# Designing a minibinder against a Stenotrophomonas DUF4148 protein

The target is a DUF4148 domain-containing protein from Stenotrophomonas.

Target sequence: MRNINMRYFMTKLVITSALLIGSGSAVAQGGGAAQFGALGGTHAGNALACGATPEQAAKLRASHKAQAKTVFGAEAGFDQAYDTAEAQTQKKITDAWKKGQYKPTSEVCSELMKQVRS

Starting binder sequence: SLEEALKEVEKYKDKLGVLYPMMKELVKAVFKLYGGIDRKTLKEVLEDVIELKEVKDDEEKVAKVIKKIGKKLNIFPDVVFYFYQKALNQ

Predicted complex (target, then binder):
Amino acid sequence: MRNINMRYFMTKLVITSALLIGSGSAVAQGGGAAQFGALGGTHAGNALACGATPEQAAKLRASHKAQAKTVFGAEAGFDQAYDTAEAQTQKKITDAWKKGQYKPTSEVCSELMKQVRS
Amino acid sequence: SLEEALKEVEKYKDKLGVLYPMMKELVKAVFKLYGGIDRKTLKEVLEDVIELKEVKDDEEKVAKVIKKIGKKLNIFPDVVFYFYQKALNQ
Repeated sequence: MRNINMRYFMTKLVITSALLIGSGSAVAQGGGAAQFGALGGTHAGNALACGATPEQAAKLRASHKAQAKTVFGAEAGFDQAYDTAEAQTQKKITDAWKKGQYKPTSEVCSELMKQVRS
Repeated sequence: SLEEALKEVEKYKDKLGVLYPMMKELVKAVFKLYGGIDRKTLKEVLEDVIELKEVKDDEEKVAKVIKKIGKKLNIFPDVVFYFYQKALNQ
């Protein structure tokens, strides 16, 4: 059985921006906390680009971080690694969206907006 | 209880094969997050994880089953996929 690269799978499954693929995304680096941080930032950034309020995006991040903590919470420096990668990735996505260089698909927006409004 | 849920999962160890650790980790995570898992959801997710074995060579189908599991367990597919990959690397 061939191992599927976490970065490749996350790109296909979570529908990340081309910016993450083309610029050596934070998902490609470091430990699991940073990987999940980048994923959380992708979700929050996409949600904002889809029209979520800052409060809704923060709630989504908090939910994602809580779940990441069930997996990686015993690692030293989990909070810092997660939060750093999250903030960095969210900024990359929102910056690209504001410049007209990136837009989440309607499928991504539909899925994320169901999560933030539920 | 967690112990009862894990014993139920153990009954399917042979069918789960290499993904048996994945199923155990999913149950543990759901218990940590939500305090339990209902029996219907547990059985449905067991069937979905067994399906992952059947579709392992089709990346698109794998992604769909991972999303389905995440929805049923009310967790991000990110967590489901992490445990899937971890099991395959064991």

All structures and outcomes here come from computer prediction, and none has been confirmed by experiment.

## Step 1: F76E/D78Y/Y82F

The binder's loop residue F76 nestles among target residues including H43, L60 and H64. On helix 5, D78 hydrogen-bonds to those histidines, and Y82 touches target F36, V71 and F72. What happens when all three change?

Prediction: The variant binds much more weakly and has no reliable pose. Burying a charge at 76 and removing one at 78 may both be costly. The starting design remains the current lead.

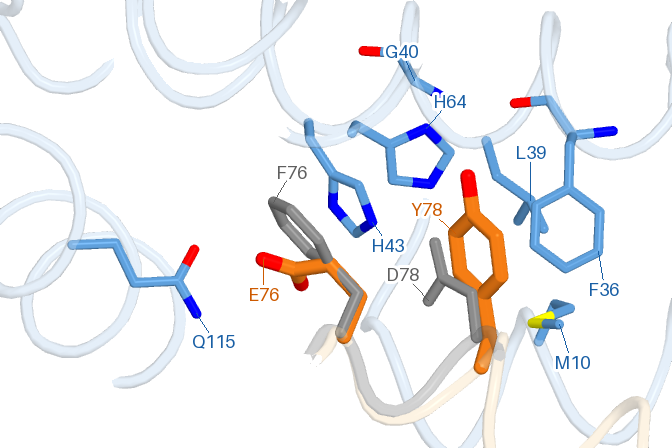
D78Y and F76E overlaid on the earlier pose near target F36, H43 and H64, with old side chains gray, new ones orange and target residues blue. Only one of the repeated predictions is pictured each time, with dashes for its possible hydrogen bonds; a bond that most other predictions lack is treated as absent in the text.

## Step 2: A29M/V79F/F81Y

A29, on binder helix 2, grazes target T70. On helix 5, V79 just reaches target F36, Q67 and V71, while F81 rests on target M6, F9 and M10. How do larger side chains fare?

Prediction: Binding is much tighter, and all three mutations enter the current lead. M29 meets target Q67 and V71, and F79 lies against target F36, H64, Q67 and A68. As the pose shifts, Y81 has no lasting partner, and packing on target Y8 and L13 disappears. Filling space around Q67 probably outweighs those losses, though no mutation is tested alone.

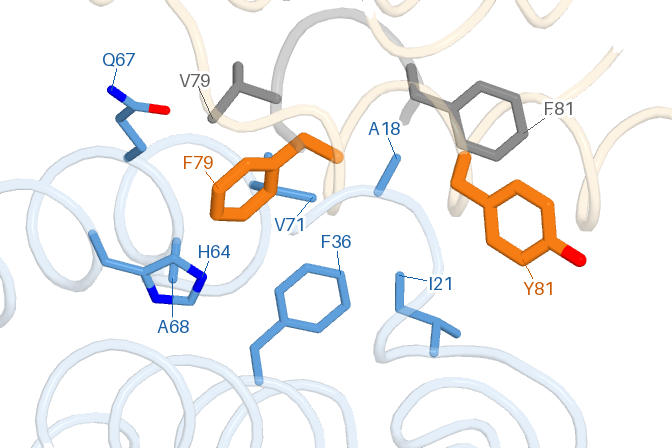
V79F and F81Y, with target F36, H64, Q67 and A68.

## Step 3: I75F/D78F/F79Y

In the binder, loop residue I75 leans on target Q67, D78 bonds to target H43 and H64, and F79 sits between target F36 and A68. Does an all-aromatic trio suit this surface?

Prediction: This design binds far more weakly than the current lead and cannot be placed with confidence. Phenylalanine cannot replace the aspartate's hydrogen bonds, which is one plausible cause.

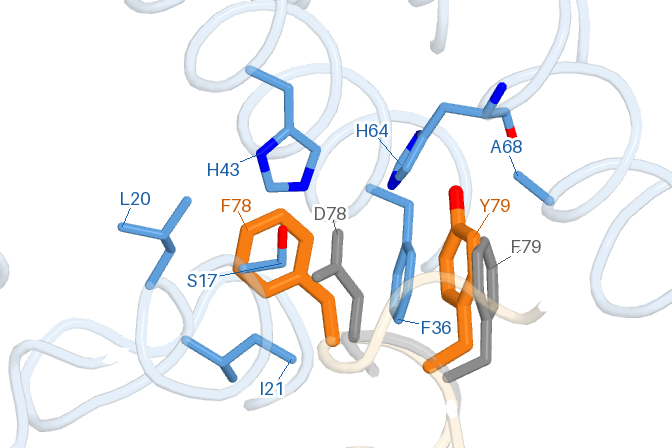
D78F and F79Y superimposed on the earlier pose, beside target F36, H43 and H64.

## Step 4: K67M/F76Y/D78Y

K67, on binder helix 4, forms a salt bridge with target E111, while binder F76 and D78 share target H43 and H64. What follows from a methionine and two tyrosines?

Prediction: Much weaker binding follows. The salt bridge vanishes and the pose moves. Y76 hydrogen-bonds to target S63 but leaves H43, L60 and Q115, and Y78 bonds to H43 but no longer to H64. The added hydroxyls apparently fail to repay these losses.

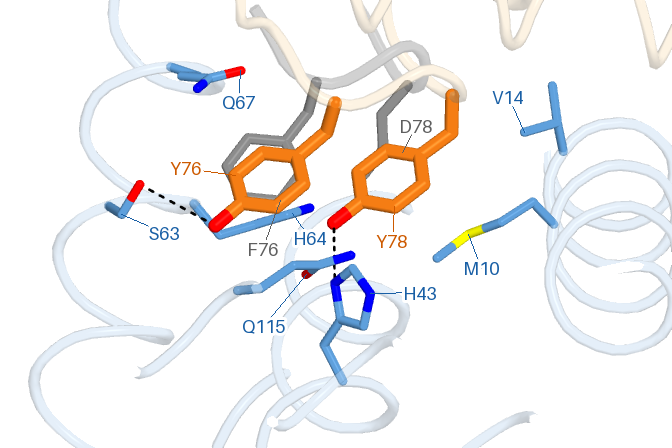
F76Y and D78Y among target H43, S63, H64 and Q67.

## Step 5: M29L/N74K/F76L

Binder M29 touches target Q67 and V71, loop residue N74 brushes Q67, and F76 fills the site around target L60. Can leucines do the packing, with a lysine at 74?

Prediction: The binder holds far more weakly, and no dependable pose emerges. Leucine may be a poor substitute for the broad ring at 76, but there are no contacts to confirm this.

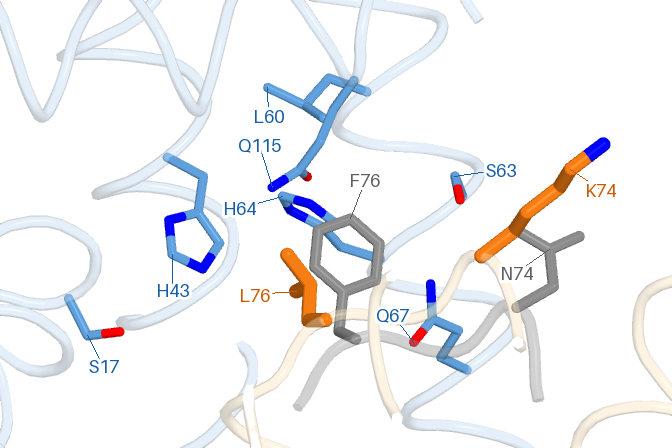
F76L and N74K, with target H43, L60, H64 and Q67.

## Step 6: M29H/K67H/F79Q

Binder M29 and F79 both press against target Q67, F79 also covers target F36, H64 and A68, and binder K67 pairs with target E111. What do histidines and a glutamine bring?

Prediction: Together they weaken binding greatly. In a shifted pose, H29 hydrogen-bonds to target T70 and H67 to E111, but H29 misses target V71, and Q79 misses H64 and A68. Hydrophobic packing seems worth more than the new polar bonds.

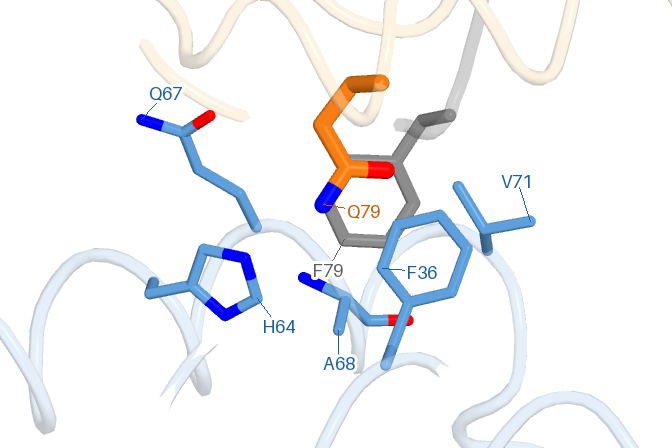
F79Q beside target F36, H64, Q67 and A68.

## Step 7: K67D/I75R/P77V

Binder K67 pairs with target E111, and I75 contacts target Q67. P77, on binder helix 5, has no regular partner. What comes of rearranging the charges and replacing the proline?

Prediction: The variant binds much more weakly, in a different pose. D67 now meets target R7, Y8 and T11, V77 meets target T11 and V14, and R75 hardly reaches Q67. Repulsion between D67 and E111 could contribute to the move.

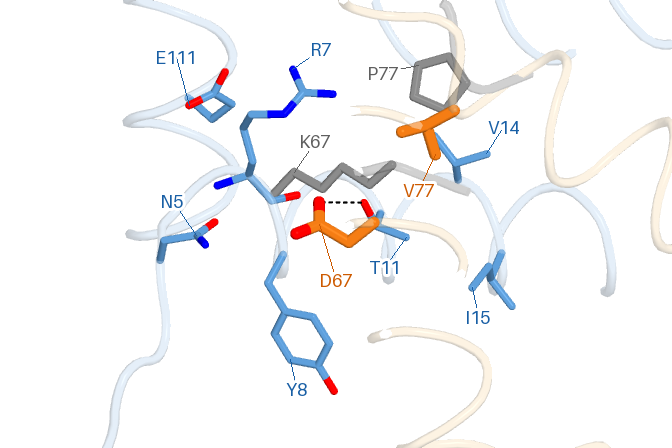
K67D and P77V, with target R7, Y8, T11, V14 and E111.

## Step 8: I66V/F79V/Y82M

I66, on binder helix 4, makes no persistent contact. Binder F79 and Y82 share target F36, and Y82 also reaches target F72. How does the interface respond to trimming them?

Prediction: Binding becomes far weaker. V79 loses target H64 and A68, and M82 trades F72 for target M6. The pose slides, costing binder M29 and D78 some packing too, which suggests that the rings help seat their neighbors.

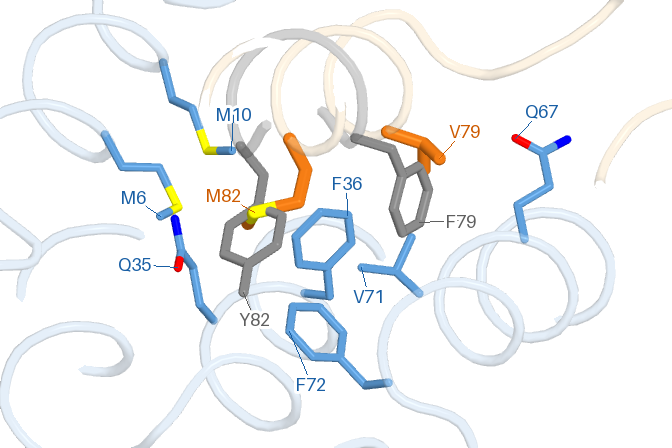
Y82M and F79V near target M6, F36, Q67 and F72.

## Step 9: K67H/D78V/F79W

The binder's K67 bridges to target E111, its D78 bonds to the target histidines, and its F79 lies against target F36 and A68. Does a larger ring work alongside valine and histidine?

Prediction: This combination binds much more weakly, with its placement uncertain. Valine's side chain cannot hydrogen-bond, and tryptophan may crowd the space that phenylalanine fits.

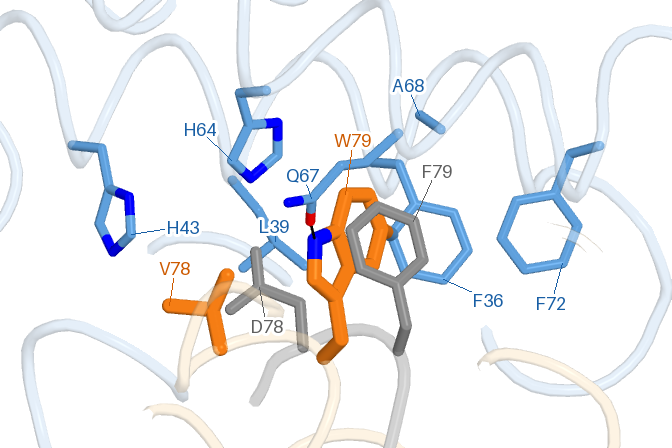
D78V and F79W, with target F36, H43, H64 and A68.

## Step 10: F76N/D78E/F79I

Binder F76, D78 and F79 surround target H64, the rings packing and the acid hydrogen-bonding. What if the acid lengthens and both rings are replaced?

Prediction: The design binds far more weakly and shifts position. N76 keeps the backbone hydrogen bond to target Q67 but packs only against H64. E78 bonds to target H43 but not H64, and I79 falls short of target H64 and A68. Lost aromatic packing is a likely cause, and the glutamate's own effect cannot be separated.

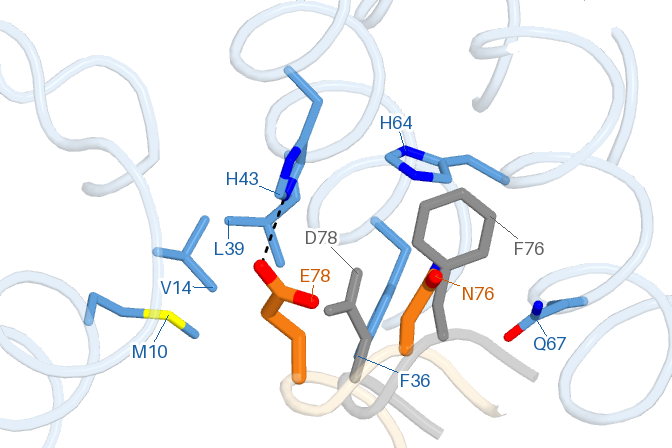
D78E and F76N among target L39, H43, H64 and Q67.

## Step 11: A63I/I75D/F79I

A63, on binder helix 4, has no stable target contact, while binder I75 and F79 both rest against target Q67. How do two isoleucines and an acidic loop residue fare?

Prediction: They give much weaker binding and no trustworthy pose. Both I75D and F79I remove nonpolar surface near Q67, which may explain the drop.

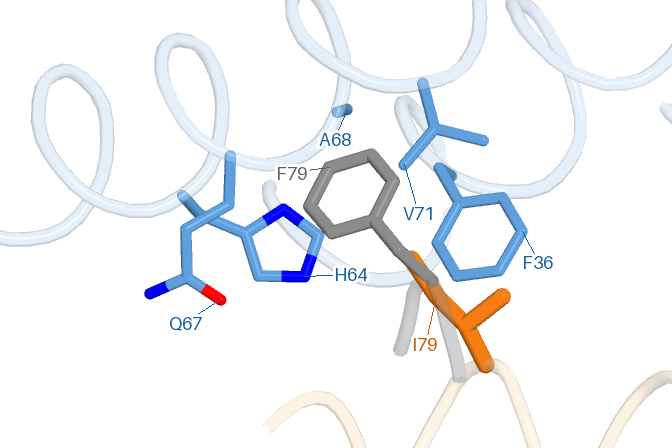
F79I beside target F36, H64, Q67 and A68.

## Step 12: E59Q/F79H/Y82V

E59, on binder helix 4, skims target K12, and binder F79 and Y82 flank target F36. What happens with a neutral residue at 59 and smaller ones at 79 and 82?

Prediction: Affinity falls sharply, and the pose is unresolved. A polar histidine and a short valine probably cover F36 less well.

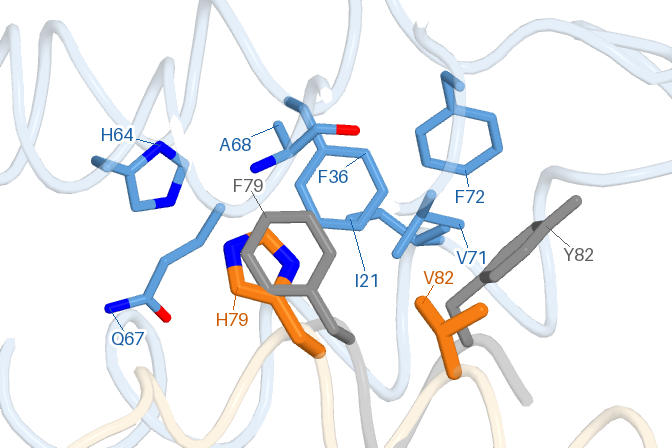
F79H and Y82V, with target F36, H64, V71 and F72.

## Step 13: E59D/A63L/D78Y

Binder E59 and A63 have little to do with the target, whereas D78 touches target F36 and L39 and bonds to H43 and H64. Can tyrosine fill that role?

Prediction: The variant binds much more weakly. Y78 preserves the packing and the H43 bond, but the H64 bond and the negative charge are gone. Since D59 and L63 make no sustained contact, the missing carboxylate is the likeliest explanation.

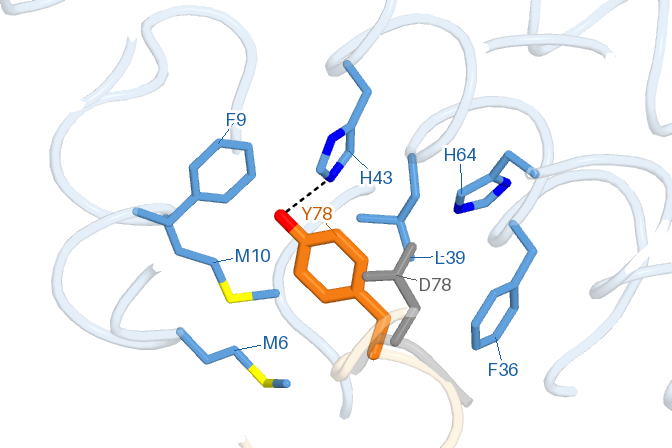
D78Y among target F36, L39, H43 and H64.

## Step 14: L33Q/I66L/I75Y

L33, on binder helix 2, lies across target Q67 and T70. Binder I75 also touches Q67, and I66 lacks a regular partner. Do these polar target residues prefer polar company?

Prediction: The design binds more weakly, by a clear but not drastic margin. Y75 gains a hydrogen bond to T70, binder N74 gains a backbone bond to Q67, and L66 finds target F9. Yet in the shifted pose, binder M29, Q33 and F76 no longer pack against Q67, which may cancel the gains and more.

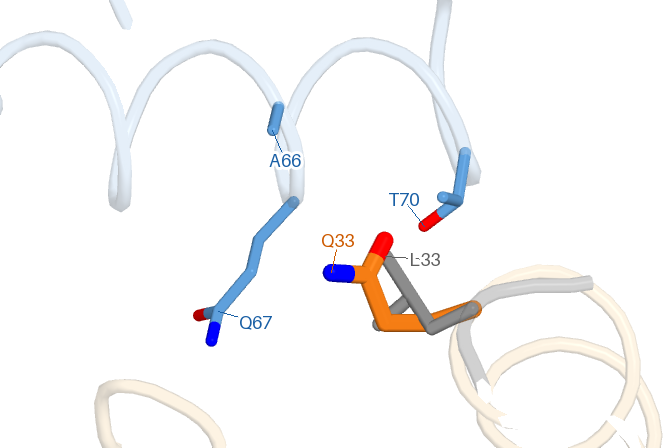
L33Q next to target A66, Q67 and T70.

## Step 15: L6E/A63Y/D78F

Neither L6, on binder helix 1, nor binder A63 steadily engages the target, while D78 bonds to target H43 and H64. What is the effect of an acid at 6 and rings at 63 and 78?

Prediction: Binding is far weaker. The binder shifts, with Y63 touching target F9 and F78 meeting target M10, V14, F36 and L39. These greasy contacts seem a poor exchange for the histidine bonds.

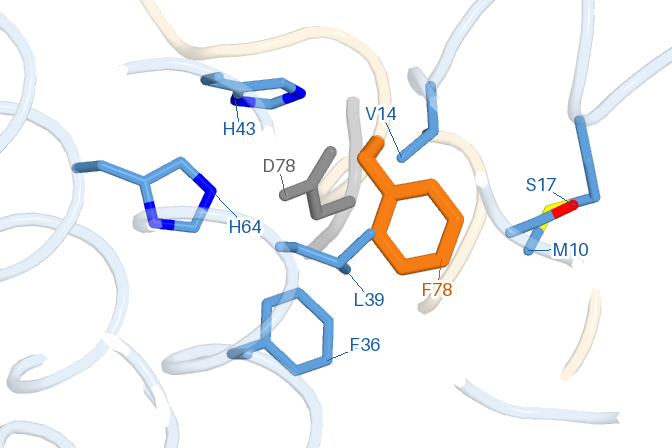
D78F, with target M10, V14, F36, L39, H43 and H64.

## Step 16: K32P/F79Q/Y81V

K32, on binder helix 2, touches target T70 and hydrogen-bonds to its backbone. Binder F79 spans target F36 and A68, and Y81 has no settled contact. How do proline, glutamine and valine compare?

Prediction: The variant binds much more weakly and finds no convincing pose. Proline may distort helix 2, while glutamine gives up the ring at 79.

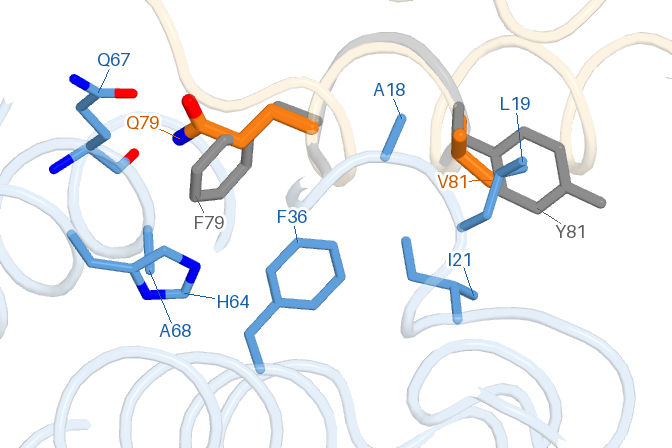
F79Q and Y81V overlaid on the earlier pose, near target F36, H64, Q67 and A68.

## Step 17: A63K/D78E/Y81N

Binder A63 and Y81 lack consistent partners. D78 sits against target F36 and L39 and bonds to H43 and H64. What does a longer acid do alongside two polar replacements?

Prediction: This design binds more tightly and becomes the current lead, carrying all three mutations. E78 retains the aspartate's contacts, while K63 and N81 form no lasting ones. As the pose adjusts, binder Y82 gains target V71 and F76 loses target S63. Unlike in step 10, F76 and F79 are present and may help position the glutamate, though the contacts do not clearly explain the gain.

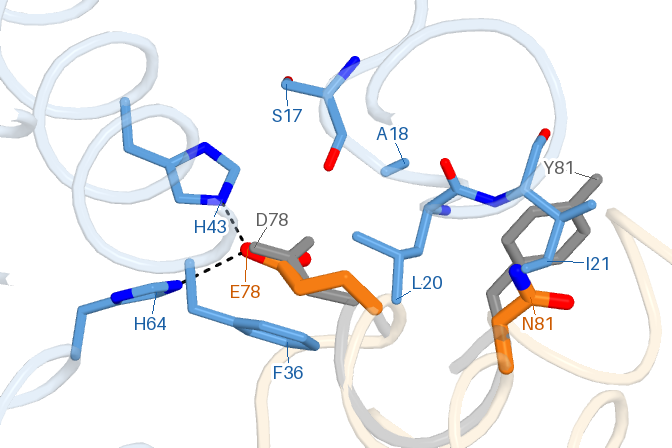
D78E and Y81N, with target I21, F36, H43 and H64.

## Step 18: K63Y/I75Y/E78T

In the current lead, K63 has no fixed partner, I75 meets target Q67, and E78 bonds to the target histidines. What do two tyrosines and a threonine offer?

Prediction: The result is much weaker binding in a shifted pose. T78 touches only target L39, Y75 scarcely meets Q67, and Y63 adds no steady contact. Threonine, short and uncharged, probably cannot engage the histidines.

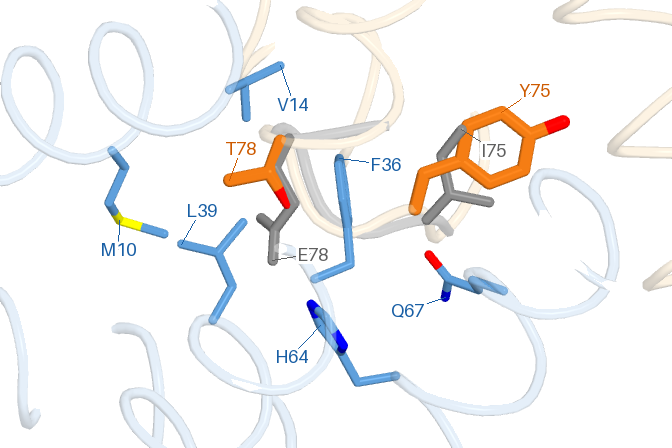
E78T and I75Y near target F36, L39, H64 and Q67, with the old binder overlaid on the new pose.

## Step 19: I75H/F76S/Q85G

Binder I75 and F76 share target Q67, and F76 also contacts target H43, L60, H64 and Q115. Q85, on binder helix 5, has no enduring contact. What about a more polar loop and a glycine at 85?

Prediction: The variant binds far more weakly, without a well-defined pose, so the current lead stands. Serine likely leaves the phenylalanine's site empty, and glycine may loosen the helix.

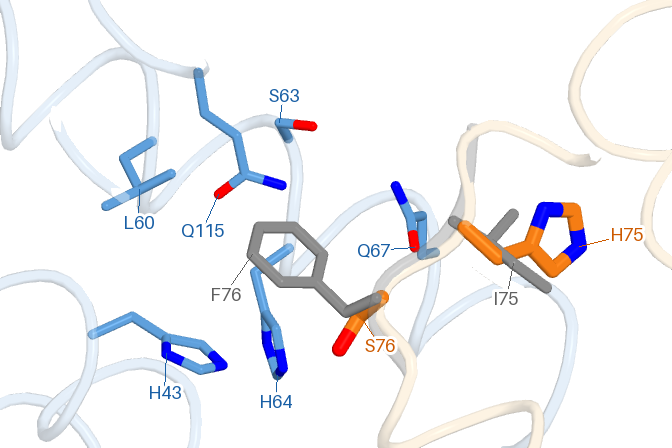
F76S and I75H superimposed on the earlier pose, among target H43, L60, H64 and Q67.

## What this target wants from a binder

The best design is that of step 17. It carries A29M/A63K/D78E/V79F/F81N relative to the start and is predicted to bind much more tightly, through a confidently modelled interface.

Final binder sequence: SLEEALKEVEKYKDKLGVLYPMMKELVKMVFKLYGGIDRKTLKEVLEDVIELKEVKDDEEKVKKVIKKIGKKLNIFPEFVNYFYQKALNQ

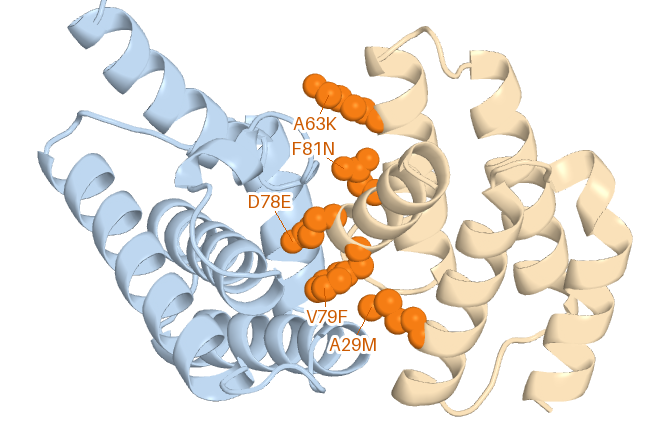
The final complex, with the target pale blue, the binder pale orange and side chains that differ from the start as orange spheres.

The predictions favor an acid flanked by aromatic rings. Glutamate or aspartate at binder position 78 can hydrogen-bond to target H43 and H64. Beside it, binder F76 fills the site formed by those histidines with target L60, Q67 and Q115, and binder F79 covers target F36, H64, Q67 and A68. Binder Y82 extends the patch to target V71 and F72, with F83 also on V71.

Around this core, the models favor nonpolar binder residues M29, L33 and I75 against target Q67. Lysines add polar contacts in the final design: binder K32 with the backbone of target T70, and binder K71 with target E111. Positions 63 and 81 accept polar side chains.

The predictions argue against removing the acid at 78, replacing either central phenylalanine even with another ring, or trading packing around target Q67 for extra hydrogen bonds. Because every step combines mutations, each of these preferences remains an inference.